Variants of a minibinder against a DUF4468 domain-containing protein

Target, a DUF4468 domain-containing protein from the Chryseobacterium group: MKKTAFLLLFFCFGFLFSQQKDDKRYFPAEYILKTSSDTIRTRIRNVGKFSNTKYYIATIMFKMKMRDDNGVETWVEPKDVEYIKITDENNISHEYYASAGRMEIEGGLIEILYEGKNMNWYRFYPYGTGTITKADFLVDDKNKKIINESGFFNPGLKNSLKTRFAAYPDLMALVNSWKTDDDLLKILQLYDKK

Starting binder: GKRLITPKDLEGLYDLFLALYQRSVKEWKENGYISEETQKAIAEAFAKAGSYRIDDENDLQEVNFKFNQFLIEIRELLAQ

Computed backbone of the complex, before any changes:
Amino acid sequence: MKKTAFLLLFFCFGFLFSQQKDDKRYFPAEYILKTSSDTIRTRIRNVGKFSNTKYYIATIMFKMKMRDDNGVETWVEPKDVEYIKITDENNISHEYYASAGRMEIEGGLIEILYEGKNMNWYRFYPYGTGTITKADFLVDDKNKKIINESGFFNPGLKNSLKTRFAAYPDLMALVNSWKTDDDLLKILQLYDKK
Amino acid sequence: GKRLITPKDLEGLYDLFLALYQRSVKEWKENGYISEETQKAIAEAFAKAGSYRIDDENDLQEVNFKFNQFLIEIRELLAQ
């Protein structure tokens, strides 16, 4: 093989390795559109950082690019998705759900941190923004009303919860000592047992 | 004037910025500075990105997010 032909072949291999890098930027995903009950298995383009190839939440906050095993590309908007599961580089699954029908605010996918008979805890990721933001909402399950203004946990929320828990001194004590997500989860779980 | 951006153009821009980020990391680690050639290439890449028309608002917001992320990560590199 001439040296010139070997160099051209080497460049072709380099180009193929660039394509493999792009493929490594796609993560396994399965999703369900609001218009169907079918589960679609695919890979989703990661909208990540430049310093690493790790899964990043921006991936579900913009138009989502899907690529199937045949290389066929499909664009999916987060507002059209009922459910999506993305498996990250550590084989950990991240599950997101439609906000529509779960609370009075739409326009993003959510994580379900807790769903109970009395109160739900959703982490909301608004799509179409210029920055990465999130908002945690506590939602009264009966009327789907958001309890915490602006999606932030603050002293006003604690007072509102104490009002709701006036008959339950154990829950009131837990709200007073609440510091972590696990503390809140325990409060919500105990409230559902009342 | 501006040519409408395609999905392939968008991927090409992201690949270009990734390559320039990786080149900047290599130069910083080896030399303690980013070469004038790399700085010029970065400026040209931003000029190329600005040469496109982006009609889809979500695409525009994604592009702006990625460009801001590139600048943030370059600044973080230089602070090391």

All structures and changes in binding described here are computational predictions, not experimental observations.

1. With phenylalanine in place of the binder's Tyr21, in helix 1, predicted affinity falls sharply. Tyr21 rests against target Phe50 and Ser51, whereas the variant cannot be placed reliably on the target. Only the hydroxyl is removed, which suggests that it matters, though the contacts do not show why. The starting design remains the incumbent.

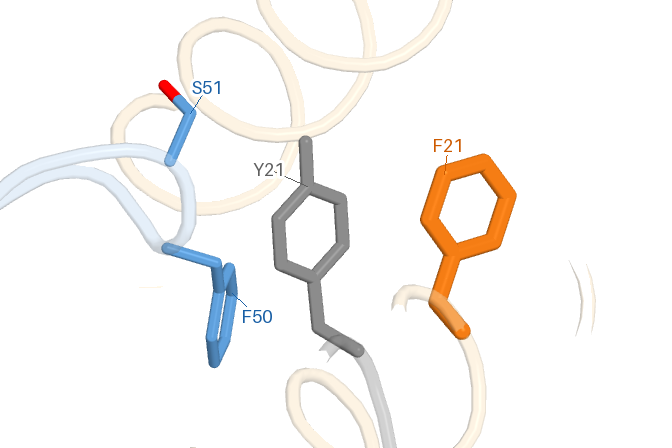
Phenylalanine (orange) in place of Tyr21 (gray), overlaid on the earlier pose, with target Phe50 and Ser51 (blue). Here and below, any dashes link polar atoms that lie close in one sampled model; the text follows the consensus of the predictions, so the two can differ.

2. Asparagine in place of Glu11 in helix 1, with leucine in place of Asn58 in helix 3, is strongly disfavored by the calculation. Binder Glu11 forms a salt bridge with target Lys65, while Asn58 only grazes target Phe62, Lys63 and Gly128. No dependable complex emerges. Losing the charge pair may contribute, but the swaps cannot be judged separately.

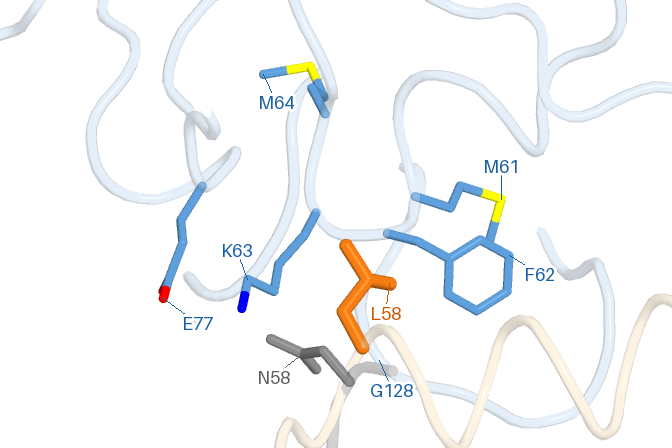
Leucine in place of Asn58, overlaid on the earlier pose near target Phe62, Lys63 and Gly128.

3. The variant with tyrosine in place of Glu73, in helix 3, is predicted to bind far worse. The glutamate lies against target Lys49 and Phe50, hydrogen bonding to the backbone of Phe50 and Ser51 and to the Ser51 side chain. A bulky phenol probably cannot reproduce the carboxylate's hold on this loop, and the variant's placement is uncertain.

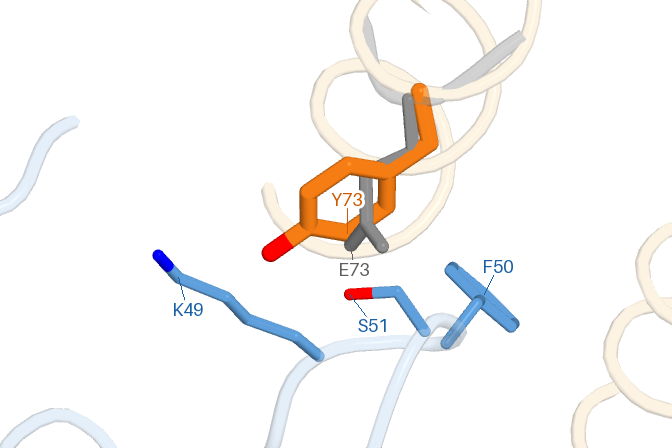
Tyrosine in place of Glu73, set on the earlier pose beside target Lys49, Phe50 and Ser51.

4. For isoleucine in place of Phe65, in helix 3, the predicted effect is strongly negative. The ring occupies a hydrophobic patch formed by target Val47, Tyr56, Ala58, Phe62 and Ile132. The variant has no well-defined binding mode. Isoleucine is also nonpolar, but it is shorter and branches near the backbone, so it may fail to reach across the patch.

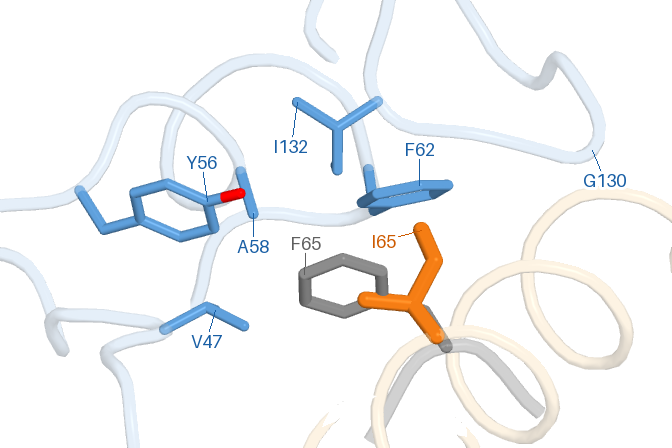
Isoleucine in place of Phe65, among target Val47, Tyr56, Ala58, Phe62 and Ile132.

5. With isoleucine in place of Glu11 and tyrosine in place of Asp15, both in helix 1, predicted affinity falls steeply. Binder Glu11 pairs with target Lys65, while Asp15 has no consistent partner. The variant does not settle convincingly on the target. Removing both acids near a basic surface is one possible cause, but either new side chain could also fit poorly.

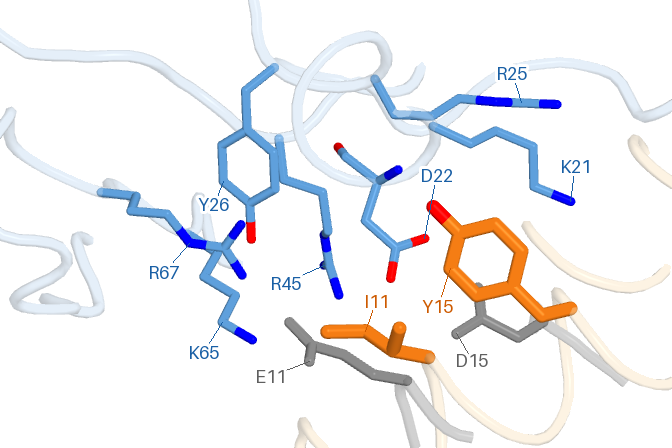
Isoleucine and tyrosine in place of Glu11 and Asp15, overlaid on the earlier pose near target Arg25, Arg45 and Lys65.

6. Aspartate in place of Glu11 leaves predicted affinity about the same. The shorter acid keeps the salt bridge to target Lys65 and adds one to target Arg45. Elsewhere, binder Tyr14 gains packing against target Phe50 as binder Lys66 loses it. Either acid appears acceptable here, and the incumbent keeps its glutamate.

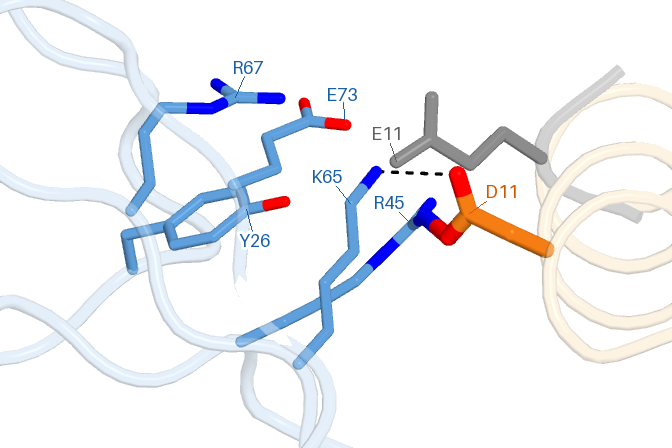
Aspartate in place of Glu11, with target Tyr26, Arg45, Lys65 and Arg67.

7. Arginine in place of Asp15 and threonine in place of Tyr21, both in helix 1, are heavily disfavored by the calculation. Asp15 has no lasting contact to lose, but Tyr21 covers target Phe50 and Ser51, which a small threonine probably cannot do. The bound arrangement becomes uncertain. This fits the earlier sensitivity of position 21, although the charge reversal may contribute.

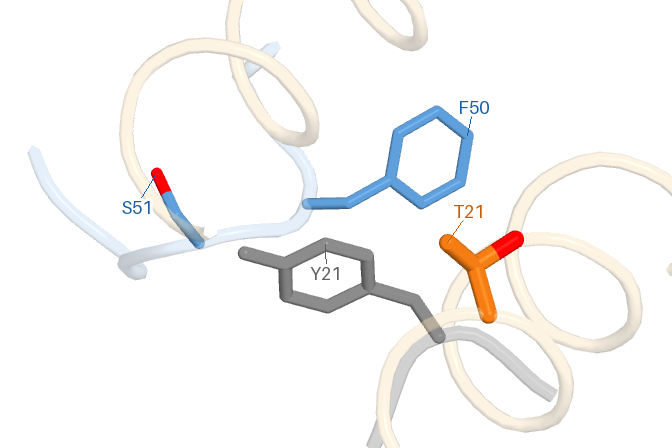
Threonine in place of Tyr21, superimposed on the earlier pose with target Phe50 and Ser51.

8. With phenylalanine in place of Glu11 in helix 1 and proline in place of Ala49 in helix 2, predicted affinity rises sharply. The salt bridge to target Lys65 gives way to a ring packed against target Arg45, Val47, Lys65 and Trp75. Long basic side chains offer nonpolar surface as well as charge, which can suit an aromatic neighbor. The binder shifts: its Pro7 reaches target Lys63, and its Tyr14 meets target Val47 and hydrogen bonds to the Gly48 backbone. Binder Asp56 loses its salt bridge to target Lys63, and binder Gln61 stops packing against target Gly128 and Thr129. Binder position 49 has no steady contact before or after, so Phe11 is the likelier cause, though it is not tested alone. Both swaps enter the incumbent.

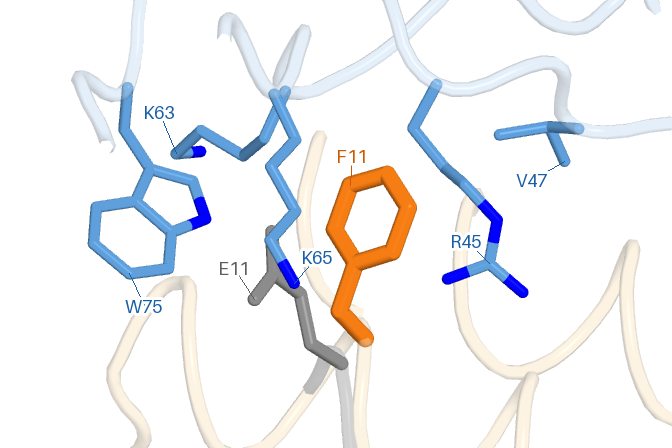
Phenylalanine in place of Glu11, with the old binder laid onto the new pose beside target Arg45, Val47, Lys63, Lys65 and Trp75.

9. The variant with phenylalanine in place of Glu62, in helix 3, is predicted to bind better. In the incumbent, the glutamate touches only target Phe62. The new ring keeps that contact and adds target Val47, plausibly a better match for this nonpolar surface. Binder Tyr14 also reaches target Arg45, and binder Asp15 and Asp56 form salt bridges with target Arg25 and Lys63, respectively, while binder Asn68 loses its packing against target Gly130. The swap is carried forward.

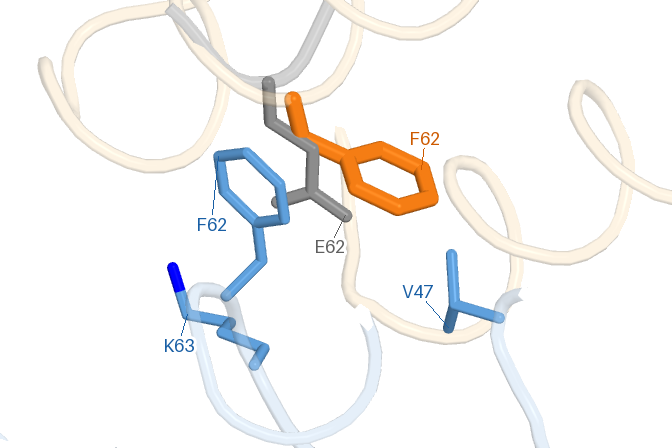
Phenylalanine in place of Glu62, with target Val47, Phe62 and Lys63.

10. For tyrosine in place of the binder's new Phe62, the predicted effect is roughly neutral. Both rings sit against target Val47 and Phe62, and the hydroxyl finds no additional partner. The ring itself seems to be what counts, and the incumbent retains phenylalanine.

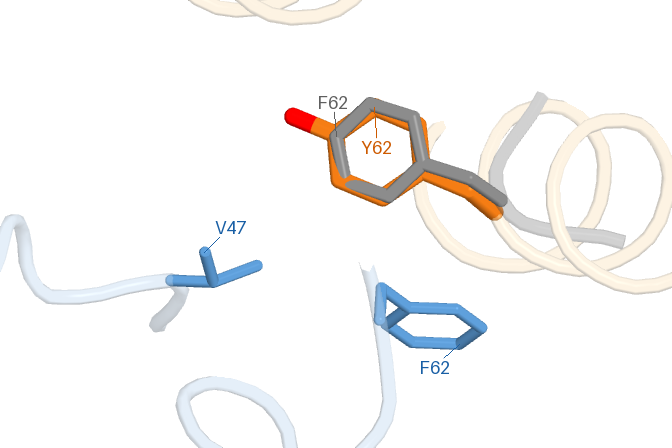
Tyrosine in place of binder Phe62, with target Val47 and Phe62.

11. With lysine in place of Tyr14 in helix 1 and alanine in place of Pro49 in helix 2, predicted affinity falls a long way. Tyr14 lies against target Arg45, Val47 and Phe50 and hydrogen bonds to the Gly48 backbone. Lysine maintains none of this, and the binder moves. Neither residue at binder position 49 holds a target contact, so the lost tyrosine is the more plausible explanation.

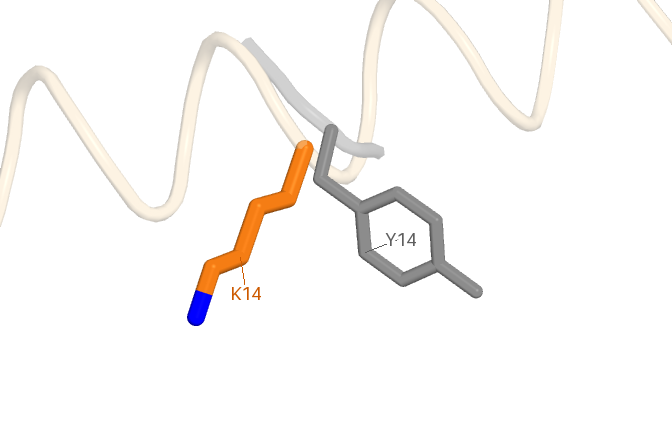
Lysine in place of Tyr14, with the old binder laid onto the new pose and no target residue close enough to draw.

12. Isoleucine in place of Lys66 and glutamine in place of Asn68, both in helix 3, are favored by the calculation. The local contacts do not explain this. Lys66 packs against target Val47 and Phe50 and hydrogen bonds to the Gly48 backbone, whereas isoleucine merely brushes Phe50, and position 68 stays peripheral. The benefit may be indirect: binder Asn64 gains a hydrogen bond to target Tyr127 and binder Phe65 gains packing with target Val47, although binder Asp15 parts from target Arg25. This variant becomes the incumbent.

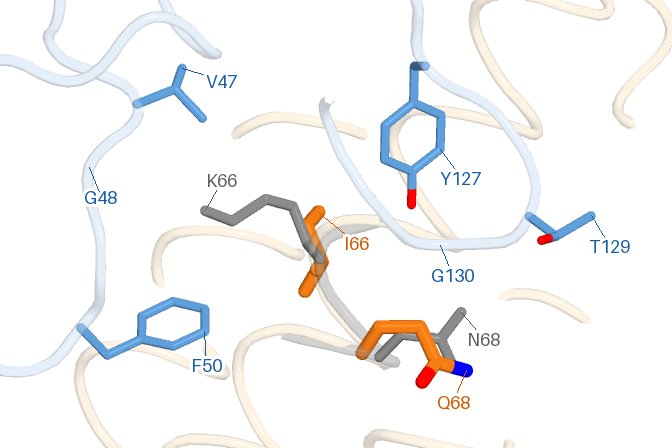
Isoleucine and glutamine in place of Lys66 and Asn68, with target Val47, Gly48, Phe50, Tyr127 and Gly130.

13. The variant with phenylalanine in place of Gln69, in helix 3, is predicted to bind about as well as the incumbent. The ring preserves contact with target Lys49 and Phe50 and extends to target Tyr56. Binder Gln61 gains a hydrogen bond to the backbone of target Tyr127, while binder Asn64 loses its bond to that residue. These changes may offset each other, and Gln69 stays.

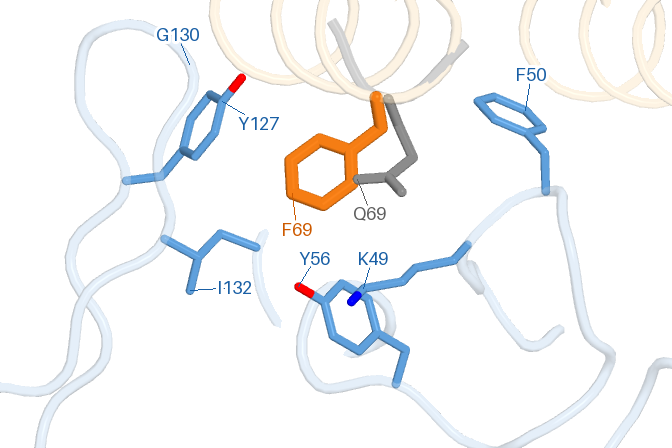
Phenylalanine in place of Gln69, with target Lys49, Phe50, Tyr56 and Tyr127.

14. Alanine in place of Asp15 in helix 1, with leucine in place of Ile66 in helix 3, has a strongly negative predicted effect. In the incumbent, Asp15 forms a salt bridge with target Arg45, and Ile66 hardly reaches target Phe50. The variant yields no trustworthy complex. The missing charge is a reasonable suspect, but an effect of leucine's shape cannot be excluded.

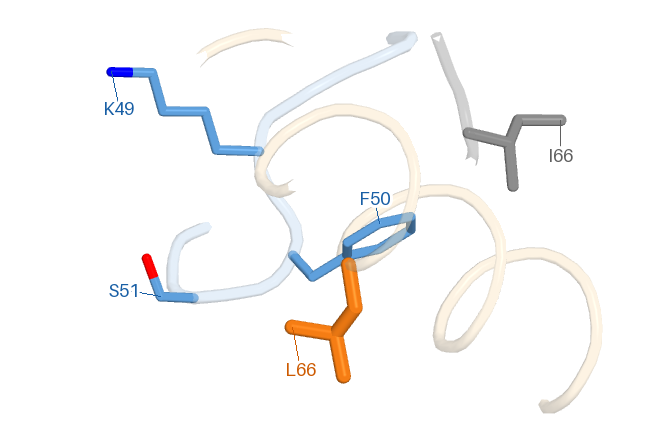
Leucine in place of Ile66, overlaid on the earlier pose near target Lys49, Phe50 and Ser51.

15. With leucine in place of Phe65 and asparagine in place of Ile66, both in helix 3, the binder is predicted to bind much worse. Phe65 now spans target Val47, Tyr56, Ala58, Phe62, Tyr127 and Ile132, while Ile66 makes little contact. The variant's position on the target is unresolved. Leucine may fill the patch poorly, as isoleucine seems to, though the accompanying swap clouds the comparison.

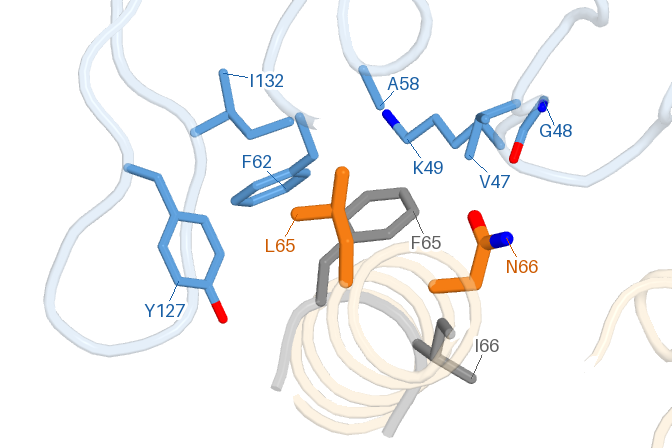
Leucine and asparagine in place of Phe65 and Ile66, with target Val47, Ala58, Phe62, Tyr127 and Ile132.

16. Serine in place of Tyr14 in helix 1, with glutamate in place of Asp56 in a loop, is strongly disfavored by the calculation. No reliable binding geometry is found. Serine is probably too small to replace the tyrosine's packing and its hydrogen bond to target Gly48. Binder Asp56 pairs with target Lys63 but also lies near target Glu77, so a longer acid could add repulsion.

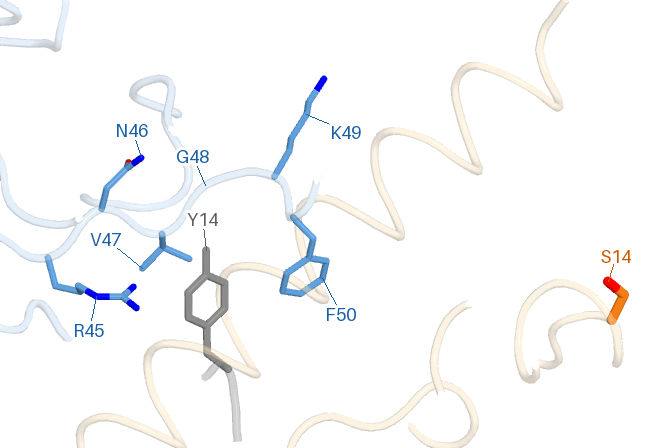
Serine in place of Tyr14, set on the earlier pose with target Arg45, Val47, Gly48 and Phe50.

17. With glutamate in place of Gln61 and methionine in place of Phe65, both in helix 3, predicted affinity is essentially unchanged. Either residue at position 61 leans on target Tyr127. Methionine retains target Ala58, Phe62 and Tyr127, and the binder backbone still hydrogen bonds to the last, but contacts with target Val47, Tyr56 and Ile132 lapse. A flexible, unbranched chain may fit where branched ones do not, unless Glu61 is compensating. Neither swap is kept.

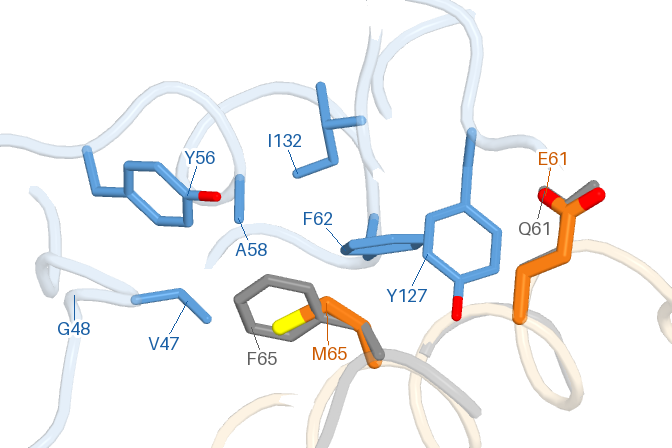
Methionine and glutamate in place of Phe65 and Gln61, with target Val47, Tyr56, Ala58, Phe62, Tyr127 and Ile132.

18. For isoleucine in place of both Asp15 in helix 1 and Gln69 in helix 3, the predicted effect is large and negative. Asp15 pairs with target Arg45, and Gln69 runs alongside target Lys49 and Phe50. The variant cannot be positioned with confidence. Loss of the acid may again be responsible, as may branching at position 69.

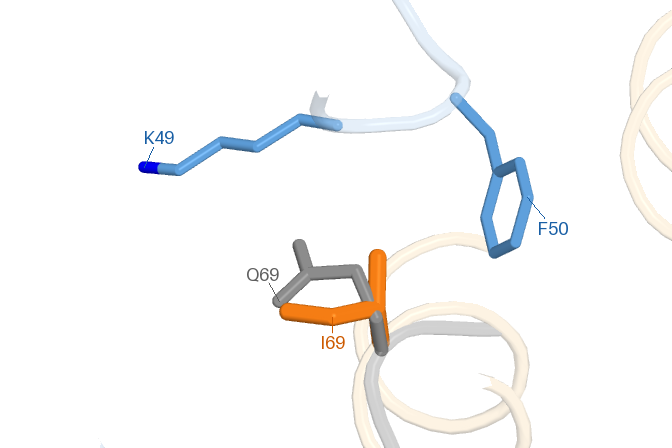
Isoleucine in place of Gln69, overlaid on the earlier pose with target Lys49 and Phe50.

The best design overall is variant 12, which differs from the start by Phe11, Pro49, Phe62, Ile66 and Gln68. It is predicted to bind far better than the starting design, and its interface is modelled with confidence.

Final binder: GKRLITPKDLFGLYDLFLALYQRSVKEWKENGYISEETQKAIAEAFAKPGSYRIDDENDLQFVNFIFQQFLIEIRELLAQ

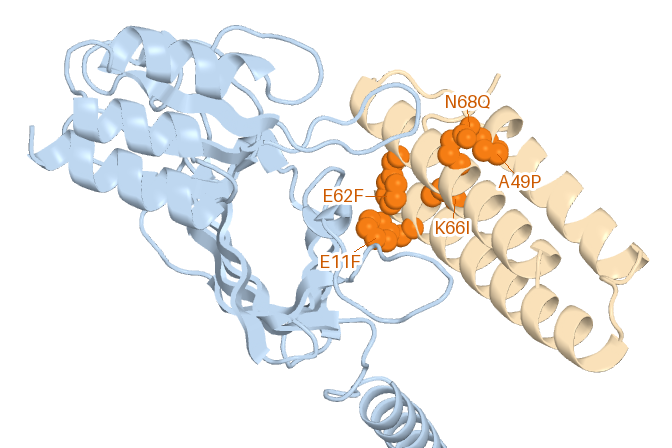
The whole final complex, with the target pale blue, the binder pale orange and side chains that differ from the start as orange spheres.

The predictions favor a binder that presents aromatic side chains from helices 1 and 3. Phenylalanine at position 11 suits the surface around target Arg45, Val47, Lys65 and Trp75, and phenylalanine or tyrosine at 62 covers target Val47 and Phe62. Position 65 calls for phenylalanine, or possibly methionine, in the neighboring hydrophobic patch. Target Phe50 is surrounded by binder Tyr14, Phe17, Leu18, Tyr21, Gln69 and Phe70, with phenylalanine also tolerated at 69.

The favored polar groups are tyrosine at 14 and glutamate at 73, which hydrogen bond to the target loop from Gly48 to Ser51, and probably aspartate at 15, facing target Arg45. Single swaps argue against phenylalanine at 21, isoleucine at 65 and tyrosine at 73. Paired swaps argue, less directly, against leucine at 65 and against giving up the binder's Tyr14 or Asp15.